The surface of phospholipase A2 that the binder covered was a helical stretch bearing aromatic and aliphatic side chains, together with neighbouring loops in which hydrophobic residues lay among polar and basic ones. The binder was a helical miniprotein of 63 residues.

Target sequence: MKLLTCLATIYVLAVAMVHGNMFQYGSMIYVTTRRNILTDYNSYGCYCGTSGRGQPIDATDRCCQKHDCCYERLIAQGCKPKTETYKFHLKQGGISCIASTRKRCEKLICCDLAAALCFRRASKSYKKSNHYYSSSKCTGTKPQC

Starting binder sequence: QLSKEDFKLWEEFMEILYELVQEIDKGNEDAKEKFKDKLKKMIKKVKNPEMLKFFKNFLELIE

A model of the two together, with the target as the first chain:
């Protein structure tokens, strides 16, 4: 029991770390959608809060697959989503995704903002039953980025 | 996973951040100082190390 509890905790932390800074991303999601990443998007479908496999199951899950692709492009450029921080540029009219030229990889804000806006557009088809979706049901060809 | 106490603090943080965004959108720059004061109080209560680091960094990045 203690060993299994430790393994489950390590697994959850590892999944969160693969998808970057959960609190930073969760903040962007909440201010855009009023939805909590921990209750609504962590372990949603096949791509949200997981390492991703198979076909995305709905529009919300496709947002996560695209967000994974956005991070992969920045990782290929040497960015580290887990440890890179960005400044929320709070202005009249909302949050801007314009990154400072002085801050390496601040463009991660654009990935997070795009995903948050995607979640907002997909809100009508969001299904609570797809939260904690079984990975064994994630089948089919993984989309290319 | 977050404890019940830290999960409540996370929910409180998201609400005060949403309020800050709404106030900045209205042109009320005074909201930043109120937000910073609330966040400083929350930092004293947070126990999860990753959330604590995030709150401290967020406090320094808000200008």
């Amino acid at each position: 029991m203690k060993l299994l509890t430790c393994l489950a905790t390590i697994y959850v932390l590892a999944v969160a770390m693969v998808h970057g800074n959960m609190f930073q991303y969760g903040s962007m999601i909440y201010v855009t959608t009023r939805r909590n990443i921990l209750t609504d998007y962590n372990s949603y479908g096949c791509y949200c809060g997981t390492s991703g496999r198979g076909q995305p199951i709905d529009a919300t899950d496709r947002c996560c697959q695209k967000h994974d692709c956005c991070y992969e492009r920045l990782i290929a450029q040497g960015c580290k989503p887990k440890t890179e921080t960005y400044k929320f540029h709070l202005k009249q009219g909302g949050i801007s995704c314009i990154a400072s030229t002085r801050k390496r990889c601040e463009k991660l804000i654009c990935c997070d903002l795009a995903a948050a806006l995607c979640f907002r557009r997909a809100s009508k088809s969001y299904k609570k039953s797809n939260h904690y979706y079984s990975s064994s049901k994630c089948t089919g060809t993984k989309p290319q980025c | 996973q977050l404890s019940k106490e830290d999960f409540k603090l996370w929910e409180e943080f998201m609400e005060i951040l949403y309020e800050l965004v709404q106030e900045i959108d209205k042109g009320n720059e005074d909201a930043k100082e109120k937000f910073k004061d609330k966040l400083k109080k929350m930092i004293k209560k947070v126990k999860n190390p990753e959330m604590l680091k995030f709150f401290k960094n967020f406090l320094e990045l808000i200008e």

At the outset, the binder's first helix ran from target F23 and L38, past Y30, V31 and R34, to the target loop around L90. Its third helix lay against target F23, Q24 and F88. Each mutant was made from, and compared with, the current lead, meaning the best design up to that point. Every structure and every gain, loss or lack of effect described here was estimated by computation rather than measured.

The first mutant combined M14P with Y18R and was a far poorer predicted binder. Binder M14 had rested on target Y30 and N36, and binder Y18 on target Y30, V31 and R34. The mutant could not be placed reliably, so its contacts were unknown. Proline may have disrupted the first helix, and arginine may have been repelled by target R34.

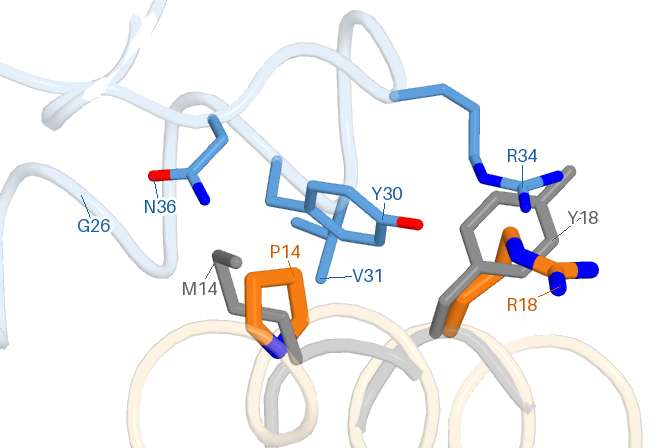
M14P and Y18R overlaid on the earlier pose, with old side chains in gray, new ones in orange, and target residues including Y30, V31, R34 and N36 in blue. Each close-up shows one of several predicted models, with close polar atoms joined by dashes; the text follows the consensus of the predictions, so the two can differ.

With D25W and F54M, predicted affinity decreased sharply. Binder D25 had hydrogen-bonded with target Q92 and G93, whereas tryptophan merely leaned on G93. In the third helix, M54 kept the contact with target F23 but lost Q24. Either loss could have contributed, and the starting design was retained.

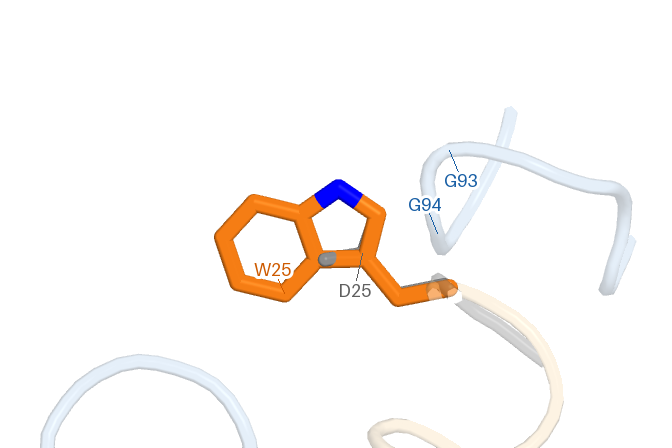
D25W beside target G93 and G94, with the old binder overlaid on the new pose.

The single mutation M14Q increased predicted affinity, and this mutant became the current lead. Glutamine lay against target Y30 and N36 just as methionine had, so the contacts did not explain the gain. An amide of similar length may simply have been better suited to these partly polar neighbours.

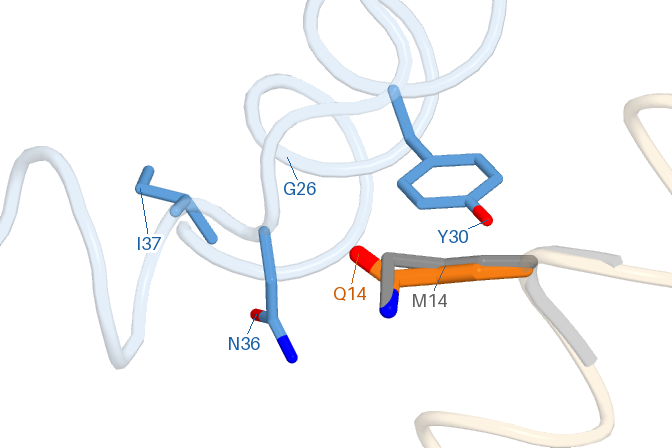
M14Q among target G26, Y30, N36 and I37.

Computed binding went down when F7L, E11F and Q22E were introduced into the first helix. The smaller L7 gave up phenylalanine's contacts with target L38 and T39, and binder W10 lost its hold on target N36 and L38. Position 11 only grazed the target and position 22 made no lasting contact, before or after, which made F7L a plausible but unproven cause.

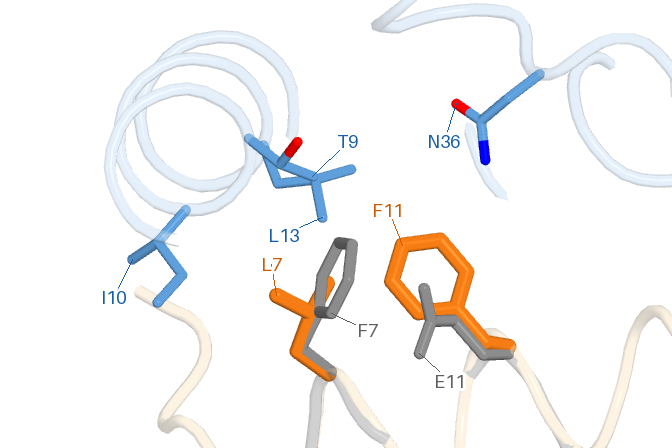
F7L and E11F with target T9, I10, L13 and N36, the old binder superimposed on the new pose.

Together, E50F and F58Y were predicted to destabilize the complex severely. Binder Y58 still met target F88, but position 50, formerly at the fringe of target F23, now lay against target A16. Binder F7 and W10 also lost contacts, suggesting that the added bulk had disturbed the seating of the first helix.

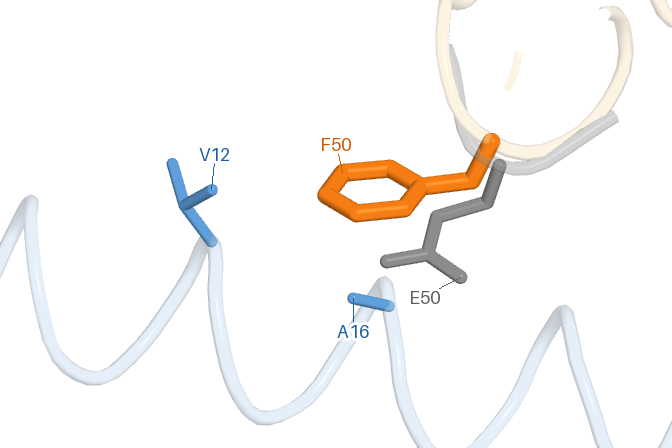
E50F near target V12 and A16, with the old binder overlaid on the new pose.

E50A alone left predicted affinity essentially unchanged and was not kept. Alanine, like glutamate, only brushed target F23, so the acidic side chain appeared to contribute little in this design.

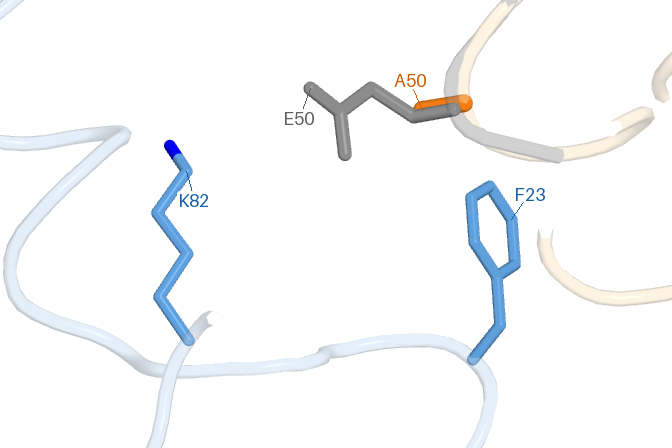
E50A with target F23 and K82.

A mutant carrying V46A, F58Q and L61Q was neither a better nor a poorer predicted binder. Binder Q58 stayed against target F88 and hydrogen-bonded to the backbone of Y86, while binder Q61 bonded to target K87, which leucine had scarcely reached. Loop position 46 remained out of steady contact. Losses elsewhere, including the bond from binder W10 to target N36, may have offset these gains, and the current lead stood.

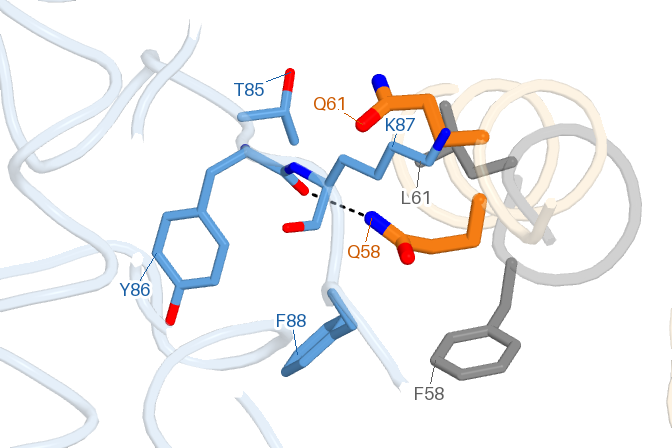
F58Q and L61Q along target T85, Y86, K87 and F88.

Pairing L2F with E11P caused a large decrease in predicted affinity. Binder L2, in the N-terminal loop, had covered target F23, but phenylalanine lay on target L13 and A14 instead. Although binder E11 had hardly touched the target, proline lacks the backbone NH needed for helical hydrogen bonding. A distorted first helix could explain why binder F7 and W10 lost contacts.

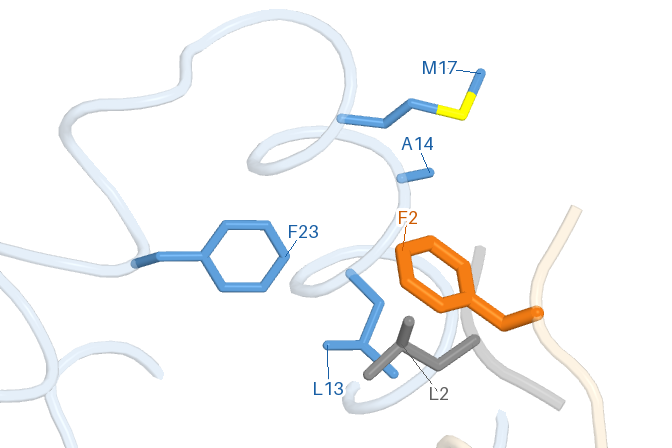
L2F with target L13, A14, M17 and F23, the old binder superimposed on the new pose.

V21P, D25E and F54V together gave a much poorer predicted binder, which sat in a shifted position. Binder P21 lost valine's contact with target V31, and V54 only skimmed target F23 and Q24, where phenylalanine had nestled. Binder E25 still hydrogen-bonded to target Q92. Both a proline within the helix and the removal of an aromatic ring were plausible causes.

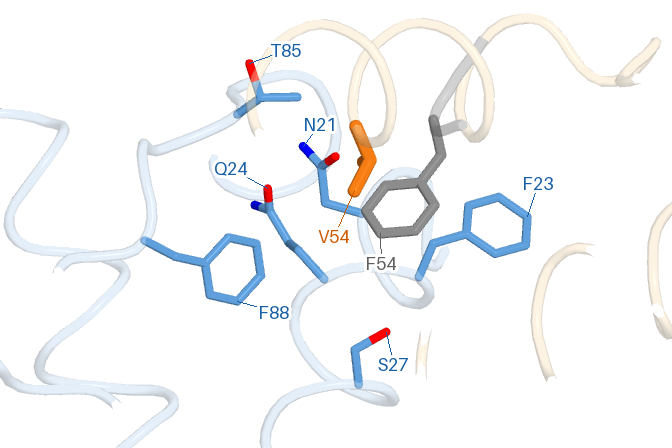
F54V among target N21, F23, Q24, S27, T85 and F88.

The combination of N48E and F54H was predicted to stabilize the complex, and both mutations joined M14Q in the current lead. Histidine preserved the packing against target F23 and Q24 while adding hydrogen bonds to target S27 and the F23 backbone. Binder E50 also settled onto target F23, whereas loop position 48 remained marginal. A ring able to both pack and hydrogen-bond offered a likely explanation, although neither mutation was tested alone.

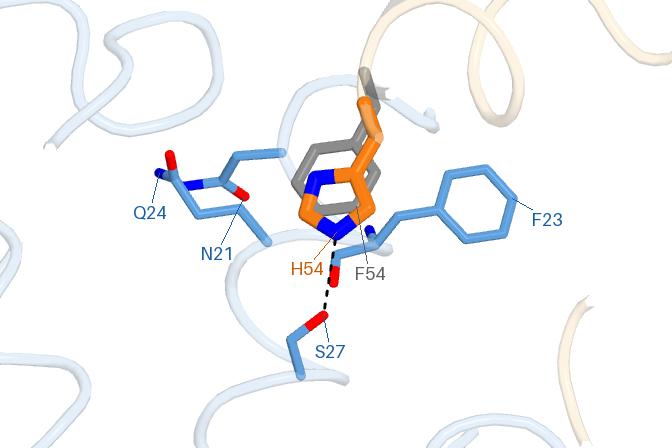
F54H beside target N21, F23, Q24 and S27.

Computed binding went down steeply with M51V. Methionine had extended from the third helix onto target F23, which the shorter, branched valine could hardly reach. Binder F7 also lost target L38 and T39, and binder W10 lost target G26. Because this was a single mutation, it suggested that M51 helped to seat this whole end of the binder.

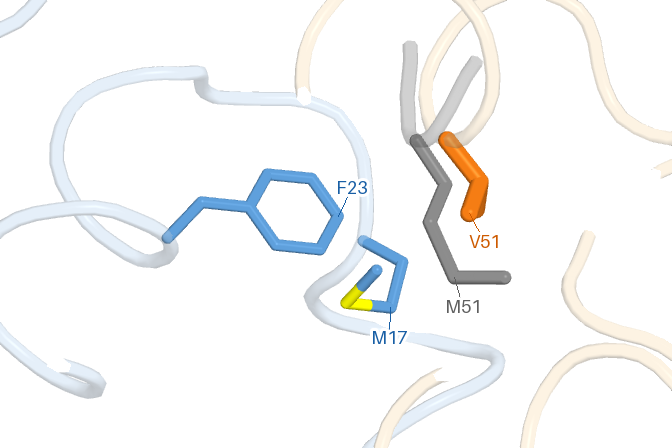
M51V near target M17 and F23, with the old binder overlaid on the new pose.

With F58I, L61Q and E63A, predicted affinity increased, and all three passed into the current lead. Isoleucine maintained the hydrophobic contact with target F88. Glutamine lay along target K87 as leucine had, but also hydrogen-bonded to the backbone of target Y86 and F88. Alanine gave up the terminal salt bridge to target K87. The new bonds may have outweighed that loss, but the individual contributions could not be separated.

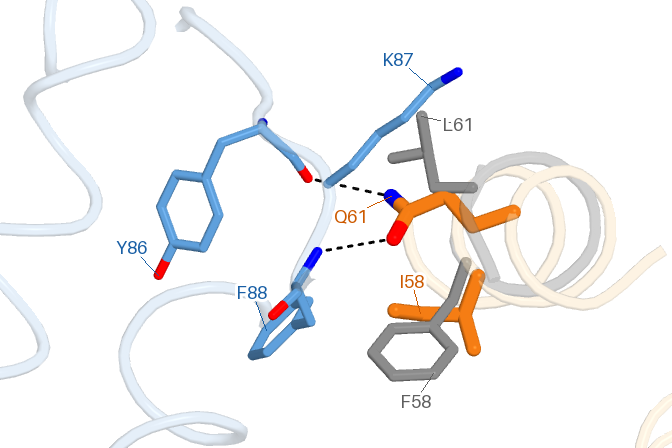
F58I and L61Q beside target Y86, K87 and F88.

The L17E and E50M mutant was a poorer predicted binder. Binder E17 retained leucine's contacts with target S27 and V31 and added a hydrogen bond to S27. Binder M50 stayed on target F23 but exchanged H19 for G20, and binder L2 lost target F23. The cost of placing a carboxylate against a nonpolar valine may have exceeded the value of the new bond.

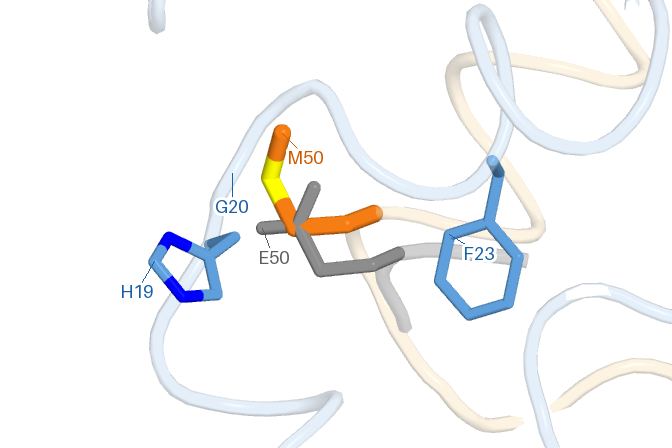
E50M with target H19, G20 and F23.

M51K was predicted to destabilize the complex greatly. Unlike methionine, lysine found no lasting partner on the target, the binder shifted, and its F7 and W10 lost contacts. Taken with the valine result, this implied that packing against target F23 from here required both reach and nonpolar character.

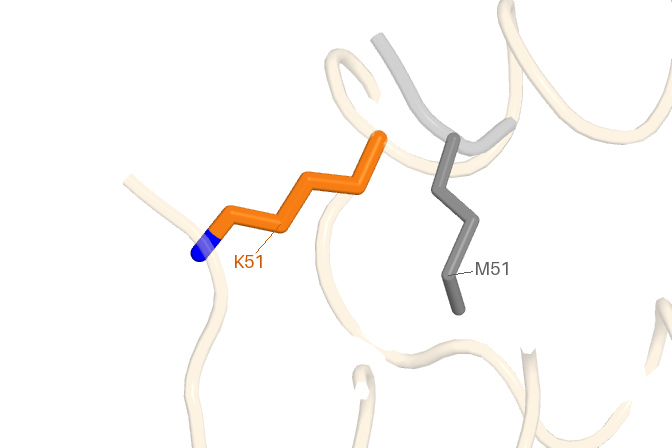
M51K, with the old binder overlaid on the new pose and no target residue near enough to be drawn.

Predicted affinity decreased sharply when L17E was combined with I24L and D25S. Binder E17 again bonded to target S27 beside V31. Binder L24 kept target L90 but lost K91, S25 touched target G93 without aspartate's hydrogen bond, and binder V21 lost target L90. A looser grip on this loop may have compounded the cost of the charge at position 17.

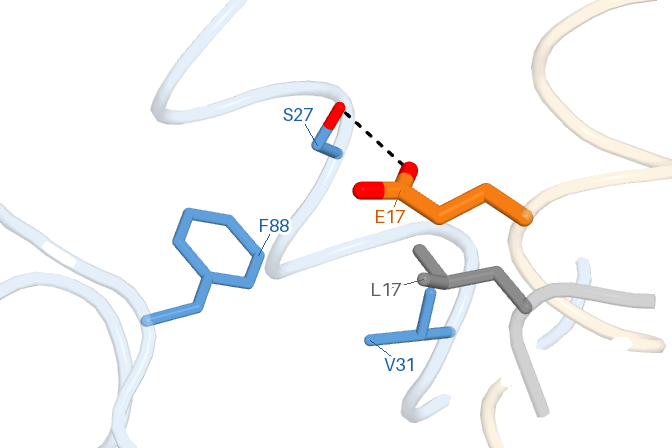
L17E among target S27, V31 and F88.

Introducing W10D, I24F and D25N produced a far poorer predicted binder. Binder W10 had spanned target F23, G26 and L38 and hydrogen-bonded to N36, but aspartate kept only F23. Binder F24 and N25 still engaged the target loop, bonding to the backbone of G93 and G94, respectively. Replacing a broad ring with a small charged group on a hydrophobic patch was the likeliest cause, though it was not isolated.

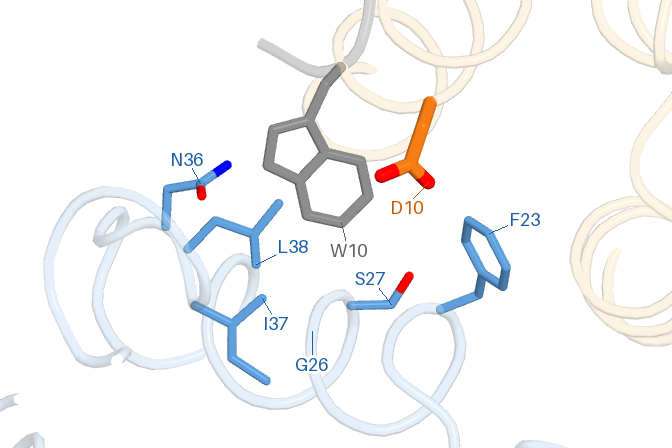
W10D with target F23, G26, S27, N36, I37 and L38.

Computed binding held about level with I24L, E50A and I62A, which were not adopted. Binder L24 matched isoleucine's contacts with target L90 and K91, A50 kept target F23 while losing H19, and position 62 remained at the edge of target L90. These positions appeared to tolerate such modest changes.

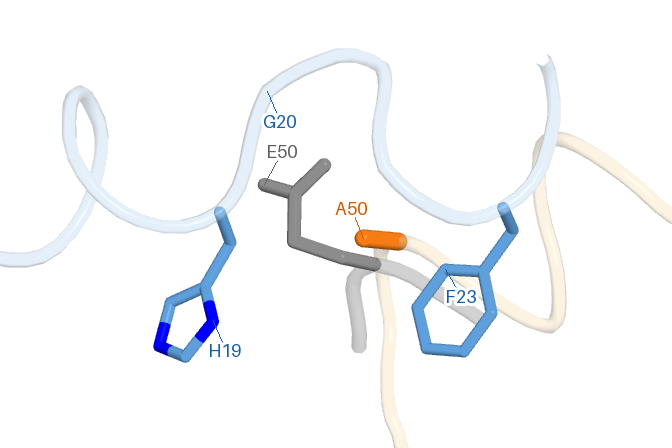
E50A near target H19, G20 and F23.

I62V made no appreciable difference to predicted affinity, and the current lead was kept. Isoleucine had only grazed target L90 and valine made no steady contact, so there was probably little to lose.

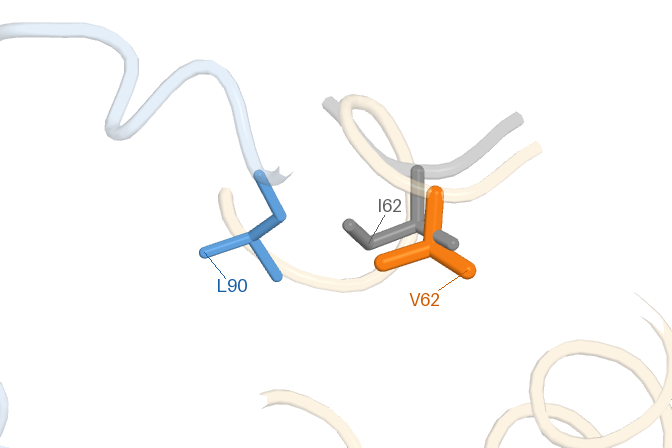
I62V with target L90.

The best design overall therefore carried M14Q, N48E, F54H, F58I, L61Q and E63A. It was a far better predicted binder than the starting design, and its interface was modelled with confidence.

Final binder sequence: QLSKEDFKLWEEFQEILYELVQEIDKGNEDAKEKFKDKLKKMIKKVKEPEMLKHFKNILEQIA

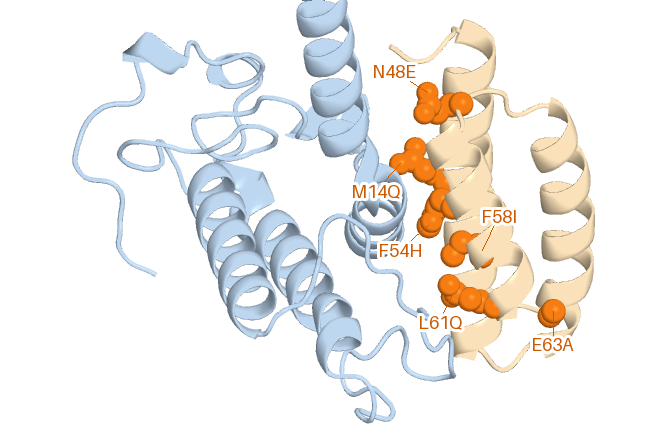
The final complex, with the target in pale blue, the binder in pale orange and the side chains that differ from the start as orange spheres.

The predictions favored a binder that covered target F23 and L38 with large hydrophobic side chains, supplied by L2, F7, W10 and M51, with the most direct evidence for methionine at position 51. Further along the first helix, they favored keeping L17, Y18 and V21 over target V31, E15 paired with target R34, aliphatic residues at positions 20 and 24 against target L90, and D25 bonded to the target's loop backbone. Polar side chains were favored where they preserved packing: Q14 beside target Y30 and N36, H54 bonding to target S27 and the F23 backbone, and Q61 along the backbone of target Y86 and F88, accompanied by the nonpolar binder I58. Binder positions 50 and 62 tolerated smaller residues.

The predictions disfavored shortening or charging position 51. On the less direct evidence of combined mutations, they also disfavored proline in the first helix, smaller residues at positions 7 and 10, acidic ones at 10 and 17, large hydrophobic ones at 50, and loss of the ring at 54. Added hydrogen bonds did not ensure a gain in predicted affinity, which rose only in mutants that kept the surrounding hydrophobic contacts intact.